# Fitting a minibinder to transcription elongation factor GreA

A surface that mixes nonpolar side chains with charged loops poses two chemical problems: a binder must fit closely enough to displace water, and it must provide partners for the polar groups it covers. Here the surface belongs to transcription elongation factor GreA, and the partner is a 77-residue minibinder. Nothing has been measured; structures and outcomes alike are computed predictions.

Target sequence: MSTNYLTEEKLAEIKSQLNKLIDVERPQVLEELKYARSLGDLSENADYDSAKMRQEQLEKKISELEAILKNYEIIGKEGKKGGEDQKVVKIGSKVRVFHSLSNKEYTYEILGSLDADPAQFKISNESPIAKAILGKPVGGTHTVEGMRKSCYVKILEIF

Starting binder: GEYEEYIPYGEGKIPKSELDDIVDILGMLIPPNHSAEFELEENIYLRITVEPDRVTYAVIDENKPDYKEYELSGYER

Predicted starting complex, target first:
Amino acid sequence: MSTNYLTEEKLAEIKSQLNKLIDVERPQVLEELKYARSLGDLSENADYDSAKMRQEQLEKKISELEAILKNYEIIGKEGKKGGEDQKVVKIGSKVRVFHSLSNKEYTYEILGSLDADPAQFKISNESPIAKAILGKPVGGTHTVEGMRKSCYVKILEIF
Amino acid sequence: GEYEEYIPYGEGKIPKSELDDIVDILGMLIPPNHSAEFELEENIYLRITVEPDRVTYAVIDENKPDYKEYELSGYER
């Protein structure tokens, strides 16, 4: 999956890290490179090589964080809905779902593996049905992976 | 149709195709490498086991000493 799912708290951390890298660390590394280049014969490229390595690691980190920020969706760590425009299925959600195989609707509660009880329709976040619908909003149609028959589910309601 | 496999169920029997359909639905509730038991009737349970390359199940009747395990038909890797 190319989409990153972040809490608002984690998003703020990523933005803060990125700002520090760009506003503080990048100028420092550029200054180190400039200094090392001006002293060319002083250290047989050791200072230049070290600064260049730091530059490469820095730019790689910046690229990674920018890639995350280009394609993400907010999830509530507390189930908070007011932080985004659309309610999505998450751990702790209770959802009503249409199943193509039975042509019937079922209601599930999605929980962690330690709290799951499939017989009571309390499904693990690792179950095939949960994997198909986690992070998705109402109205989507999603294929359930790993089934012997091609099947899909449609999210009808998130409580 | 004409030669449907049947599985013992209580005092009678049930077509395997009907159990396979039930297992298709209930199996998607079970994470990989786990088993779950579902009470179908008093003293009759359906145990489903999900493995990486197959799904198996058994009808367990507490009033009977033995049961047979079946594989979900047509499961593909």

At the outset, the binder's first helix offers Asp21 and Asp24 to a basic target loop containing Arg148 and Lys149, while Ile25, Met28 and Leu29 meet a largely nonpolar patch. Binder Ala36 and Phe38, on the third strand, rest against target Pro118. Throughout, residues numbered 99 or higher belong to the target, and the others to the binder. Each trial modifies the best design so far, called the reference.

## The strand contact and the interface helix

With the starting reference as the baseline, F38N greatly lowers predicted affinity for the target. Binder Phe38 lies against target Pro118 and Ala119, whereas the asparagine variant cannot be placed reliably on GreA. A small polar amide is probably a poor substitute for an aromatic ring on this nonpolar surface.

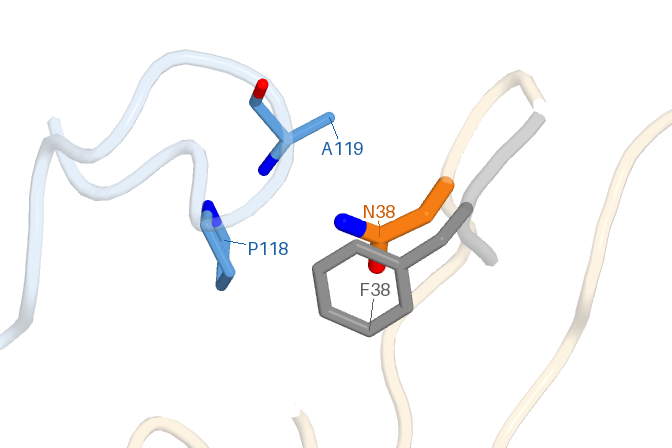
F38N beside target Pro118 and Ala119, with the old side chain gray, the new one orange and target residues blue. Each close-up shows one of several predicted models, with close polar atoms joined by dashes; the text goes by what most predictions agree on, which may be fewer bonds.

Should D24K be made, recognition of the target is expected to deteriorate sharply. Asp24 in the binder helix forms a salt bridge with target Arg148, and with lysine no dependable bound arrangement emerges. Reversing the charge plausibly turns attraction to the basic loop into repulsion.

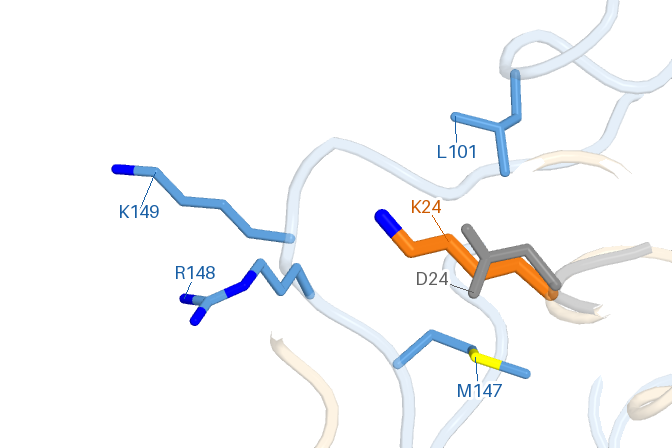
D24K with target Leu101, Met147, Arg148 and Lys149.

The M28P replacement boosts predicted affinity and gives a new reference. Proline gives up methionine's contacts with target His99 and Val144, keeps Ile129 and Met147, and adds Pro128. The backbone hydrogen bond to Ile129 survives, as proline can still accept one through its carbonyl. Binder Asp20 also gains a salt bridge to Arg148, and Asp24 a hydrogen bond to that residue's backbone. Although proline often disrupts helices, near the end of this one its compact ring may improve the fit.

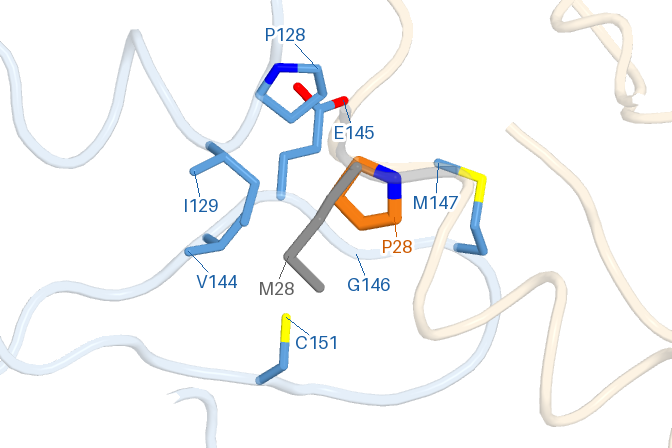
M28P among target Pro128, Ile129, Val144 and Met147.

## Around the basic loop

Relative to this Pro28 reference, L72W lowers modelled affinity severely. Leu72, in a binder loop, nestles against target Met147 and Arg148; with tryptophan, the binding geometry becomes uncertain. The indole may be too large for the space.

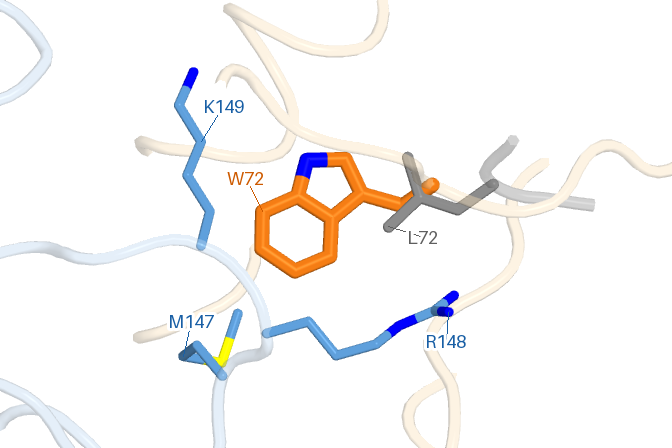
L72W near target Met147, Arg148 and Lys149.

If I30Y+L72E is introduced, predicted recognition deteriorates greatly. Binder loop residue Ile30 only grazes target Ser127 and Pro128, Leu72 supports the basic loop, and the variant yields no trustworthy complex. Glutamate might seem suited to Arg148, but it sacrifices leucine's nonpolar surface, while tyrosine adds bulk elsewhere. Either could be responsible.

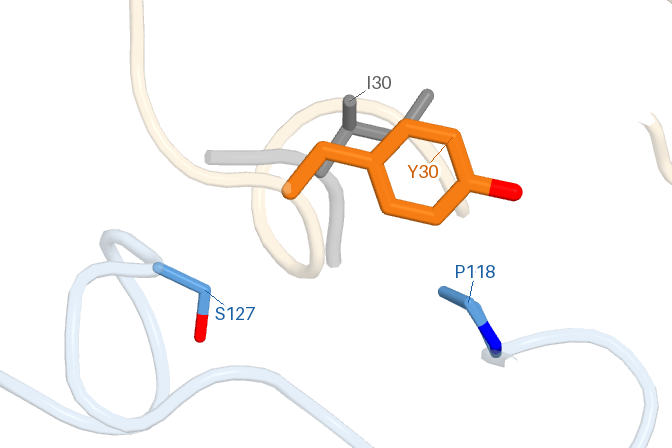
I30Y beside target Pro118 and Ser127.

The D24Y+S73Y pair heavily compromises computed affinity. In the reference, Asp24 holds target Arg148 by a salt bridge and a hydrogen bond, and the backbone of binder Ser73 bonds to the same arginine. With two tyrosines, the binder finds no convincing position. Loss of the carboxylate would agree with the D24K result, although this trial does not isolate it.

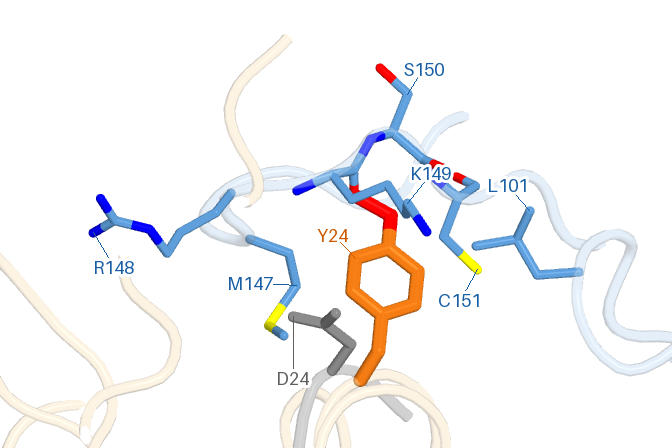
D24Y with target Leu101 and the segment from Met147 to Cys151.

## The loop and strand beyond the helix

Against the same reference, I30L lowers predicted affinity. Leucine reaches target Pro118, and binder Pro32 gains contact with Glu126, but Asp20 and Asp21 both lose their salt bridges to Arg148. Moving a side-chain branch appears to shift the binder, trading distant charge pairs for local packing.

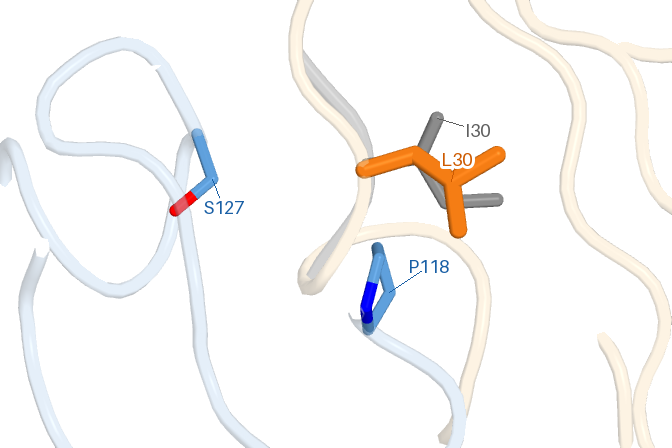
I30L near target Pro118 and Ser127.

Should P31G be made, recognition is predicted to improve, and this variant becomes the reference. Binder Pro31 presses against target Ser124, Glu126 and Ser127, whereas glycine only brushes the serines. Its neighbours now engage, Ile30 with Pro118 and Pro32 with Glu126. Asp24 gains a salt bridge to Lys149 but loses its hydrogen bond to the Arg148 backbone, and Asp20 releases Arg148. Glycine's small size and backbone freedom may let the whole loop settle more comfortably.

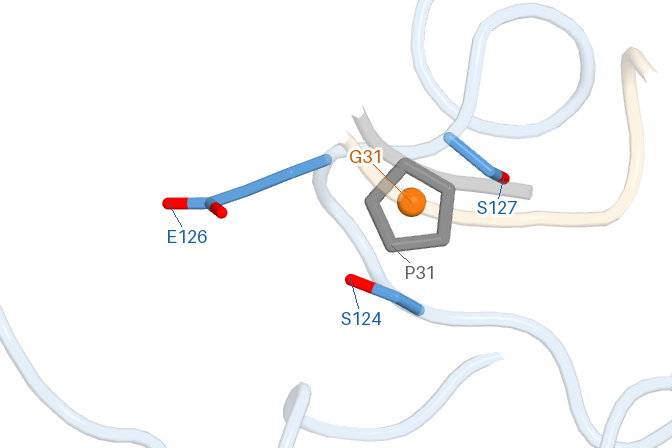
P31G with target Ser124, Glu126 and Ser127.

The A36W replacement strongly compromises expected affinity. Ala36 on the binder strand touches target Pro118; tryptophan keeps that contact and adds Asp117. The extra contact does not explain the loss, but a large ring may obstruct the close approach that a methyl group allows.

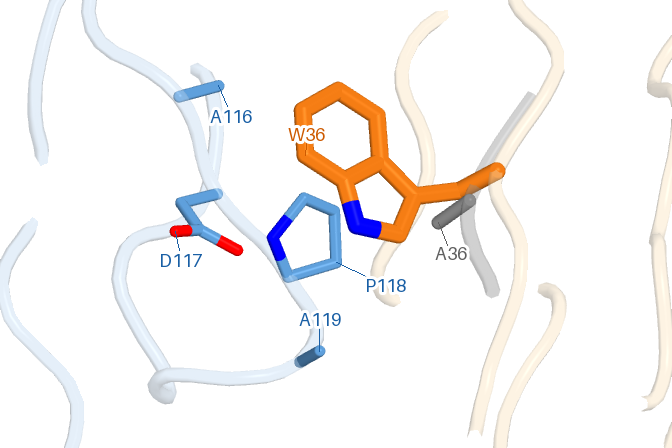
A36W beside target Ala116, Asp117, Pro118 and Ala119.

With the reference as the baseline, E37Q keeps predicted affinity about level and is not retained. Glutamate and glutamine at this strand position both merely skim target Ala119, suggesting that the charge matters little.

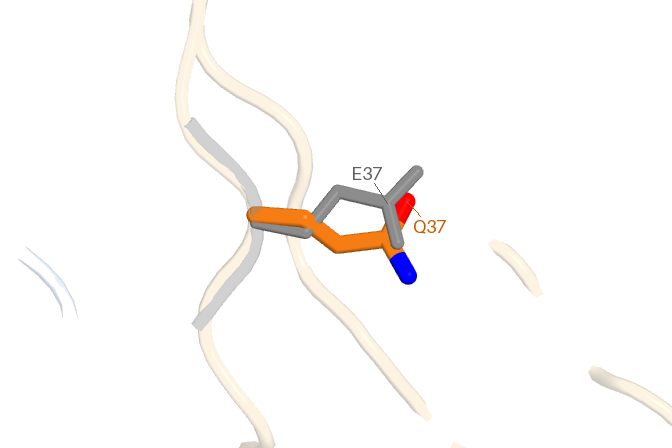
E37Q, with no target residue close enough to be drawn.

If G31S+P32N is made, modelled recognition deteriorates. Binder Ser31 picks up target Glu126, but Asn32 makes no lasting contact where proline had met that glutamate. Binder Pro28 also loses target Pro128. The pair probably reshapes the loop, though the individual effects cannot be separated.

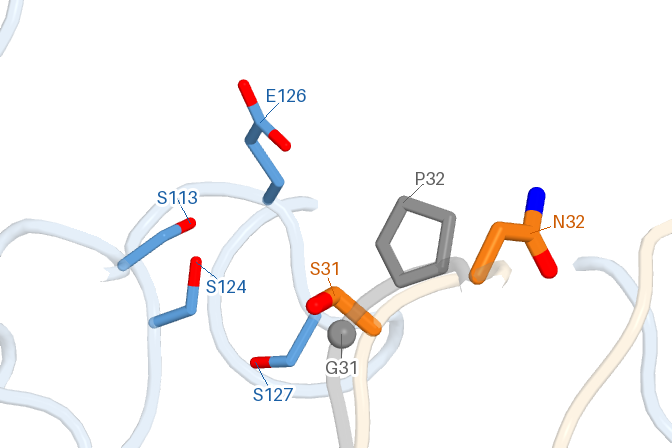
G31S+P32N with target Ser113, Ser124, Glu126 and Ser127.

## The nonpolar centre and its margins

The G27M+L29M pair boosts predicted affinity, and both replacements enter the reference. In the binder helix, Gly27 has no persistent target contact, and Met27 only grazes Gly146. Leu29 meets target Tyr108 and Ile123, while Met29 also reaches Pro118 and Phe121. The longer, flexible chain at position 29 is the likelier source of the gain, but neither replacement is tested alone.

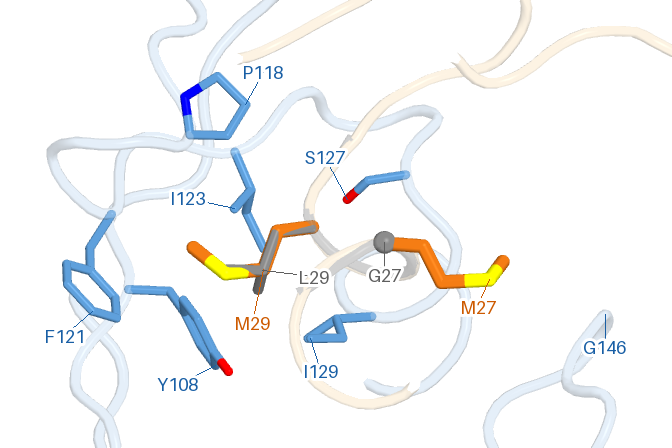
G27M+L29M among target Tyr108, Pro118, Phe121, Ile123 and Gly146.

Compared with this new reference, I30S greatly lowers computed affinity. Binder Ile30 rests on target Pro118, whereas serine makes only glancing contact with Pro118, Ser127 and Pro128. Since leucine also fared worse in an earlier background, both the shape and the nonpolar character of isoleucine seem to matter.

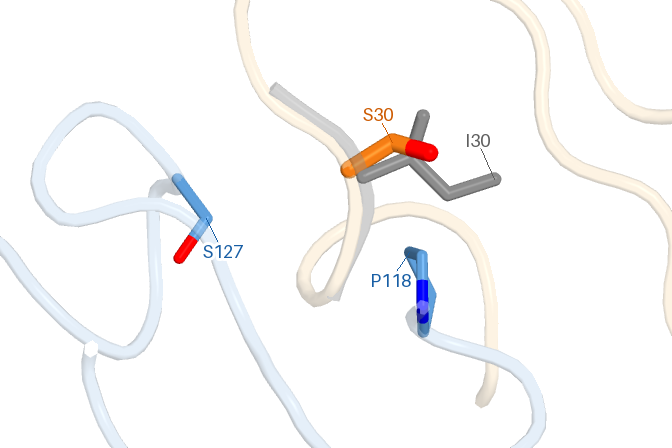
I30S beside target Pro118 and Ser127.

Should I25S+P28W be made, recognition is expected to deteriorate markedly. Serine loses the contact that binder Ile25 makes with target Ser102. Trp28 keeps Met147 and the backbone hydrogen bond, but exchanges packing against Pro128 and Ile129 for His99. Binder Met27 gains Met147, while Met29 loses Phe121. Shrinking one helix side chain and enlarging another may unseat the helix.

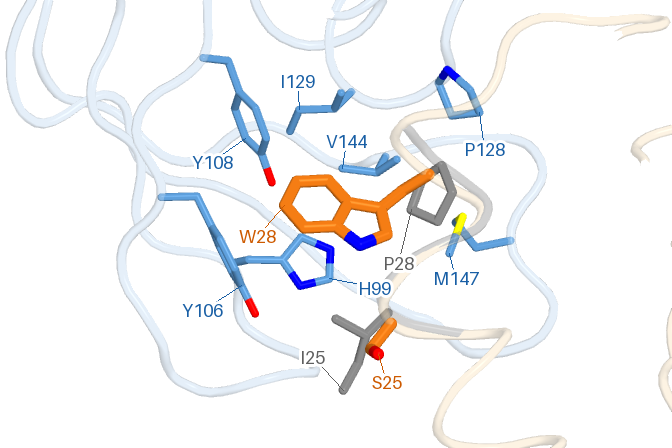
I25S+P28W with target His99, Tyr106, Pro128, Ile129 and Met147.

The R77V replacement essentially spares predicted affinity and is not carried forward. Neither side chain at the binder's C terminus steadily engages the target, so there is apparently little to gain or lose.

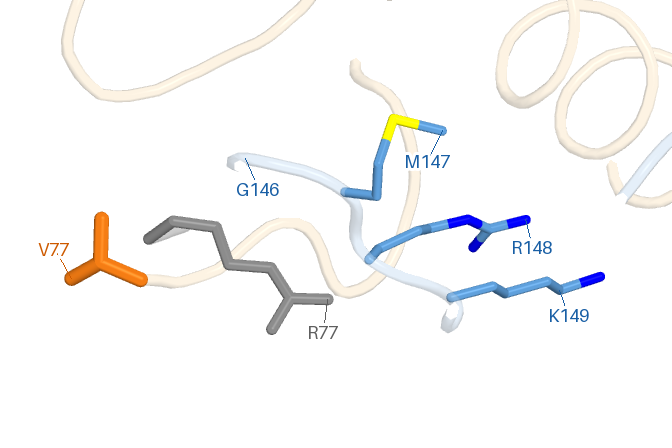
R77V and the target loop from Gly146 to Lys149.

Taking the reference as the baseline, M29I lowers modelled affinity. Isoleucine retains target Tyr108, Pro118 and Ile123 but trades Phe121 for Ile129, and binder Ile25 gains Leu101. Together with the earlier leucine comparison, this suggests that an unbranched chain follows this surface better than a branched one.

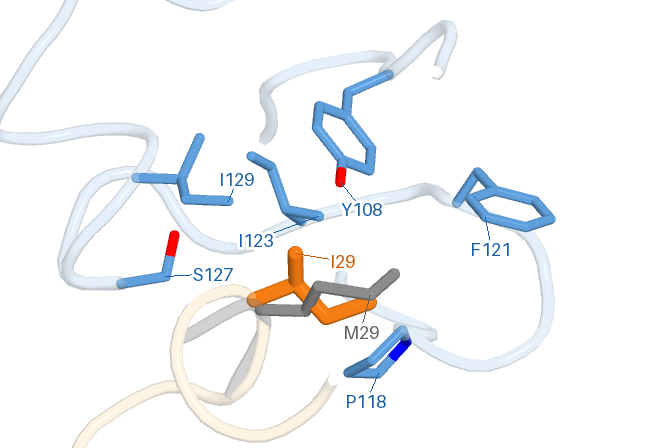
M29I among target Tyr108, Pro118, Phe121, Ile123 and Ile129.

If P28M restores the original residue, predicted recognition deteriorates. Methionine adds target His99, Leu101 and Cys151 but loses Pro128. Binder Met27 gains Met147, while Met29 loses Pro118. Proline has now outperformed methionine in two backgrounds, which suggests that its compact fit is worth more than a longer reach.

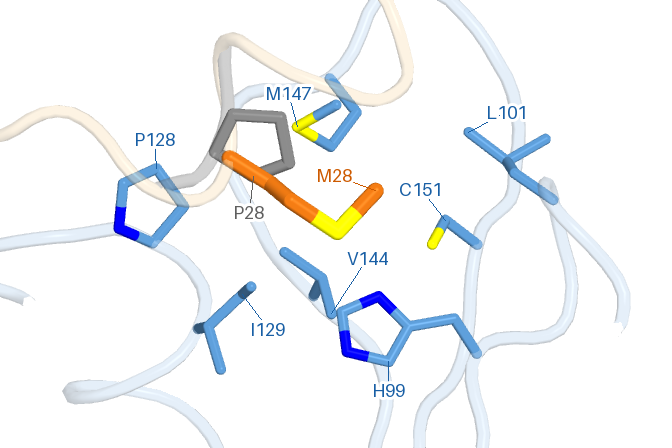
P28M with target His99, Leu101, Pro128, Ile129, Met147 and Cys151.

## The strand facing target Pro118

The F38K replacement severely compromises predicted affinity. Lysine makes no stable contact where binder Phe38 covered target Pro118 and Ala119. Binder Ile30 also loses Pro118, Pro28 loses Pro128, and an Arg148 salt bridge passes from Asp21 to Asp20. New packing by Asp24 and Met27 at the basic loop does not compensate. As with asparagine, a polar side chain seems unable to replace the aromatic anchor.

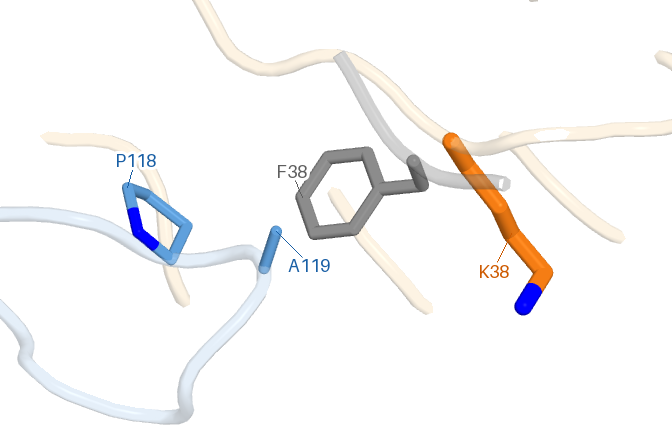
F38K beside target Pro118 and Ala119.

Against the reference, A36L greatly lowers expected affinity. Leucine touches target Ala119 as well as Pro118, and binder Asp24 and Ile25 gain packing. However, Ile30 loses Pro118, Pro28 loses Pro128, and Asp20 again takes over the Arg148 salt bridge from Asp21. Both larger residues tried at position 36 fare badly, plausibly because they wedge the binder out of position.

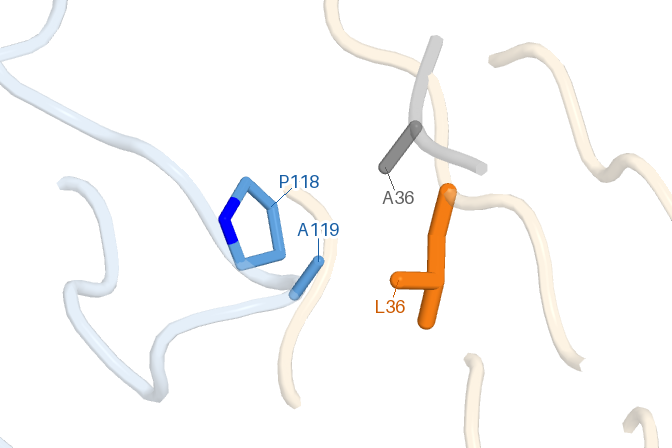
A36L beside target Pro118 and Ala119.

## The assembled interface

The best design carries G27M+M28P+L29M+P31G. It is predicted to bind far better than the starting design, and its interface is modelled with confidence.

Final binder: GEYEEYIPYGEGKIPKSELDDIVDILMPMIGPNHSAEFELEENIYLRITVEPDRVTYAVIDENKPDYKEYELSGYER

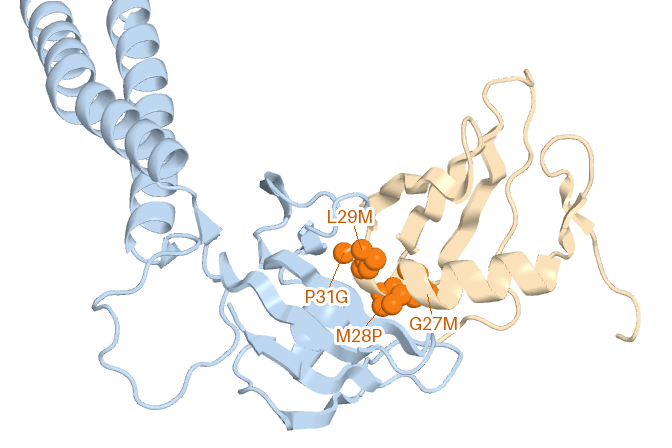
The final complex, with the target pale blue, the binder pale orange and side chains that differ from the start as orange spheres.

The predictions favor acidic side chains at binder positions 21 and 24, facing target Arg148 and Lys149, with Leu72 and the Ser73 backbone supporting the arginine. At the centre they favor compact Pro28, hydrogen-bonded to the backbone of target Ile129, and flexible, nonpolar Met29 spanning Tyr108, Pro118, Phe121 and Ile123. The adjoining binder loop does best with Ile30, Gly31 and Pro32, while the strand over target Pro118 calls for small Ala36 and aromatic Phe38.

The replacements tried at positions 37 and 77 make little predicted difference. The changes to avoid are positive charge at 24, polar side chains at 30 or 38, and added bulk at 28, 36 or 72. On this surface, a side chain that touches more of the target can still lower predicted affinity, so each replacement should be judged together with what its neighbours lose.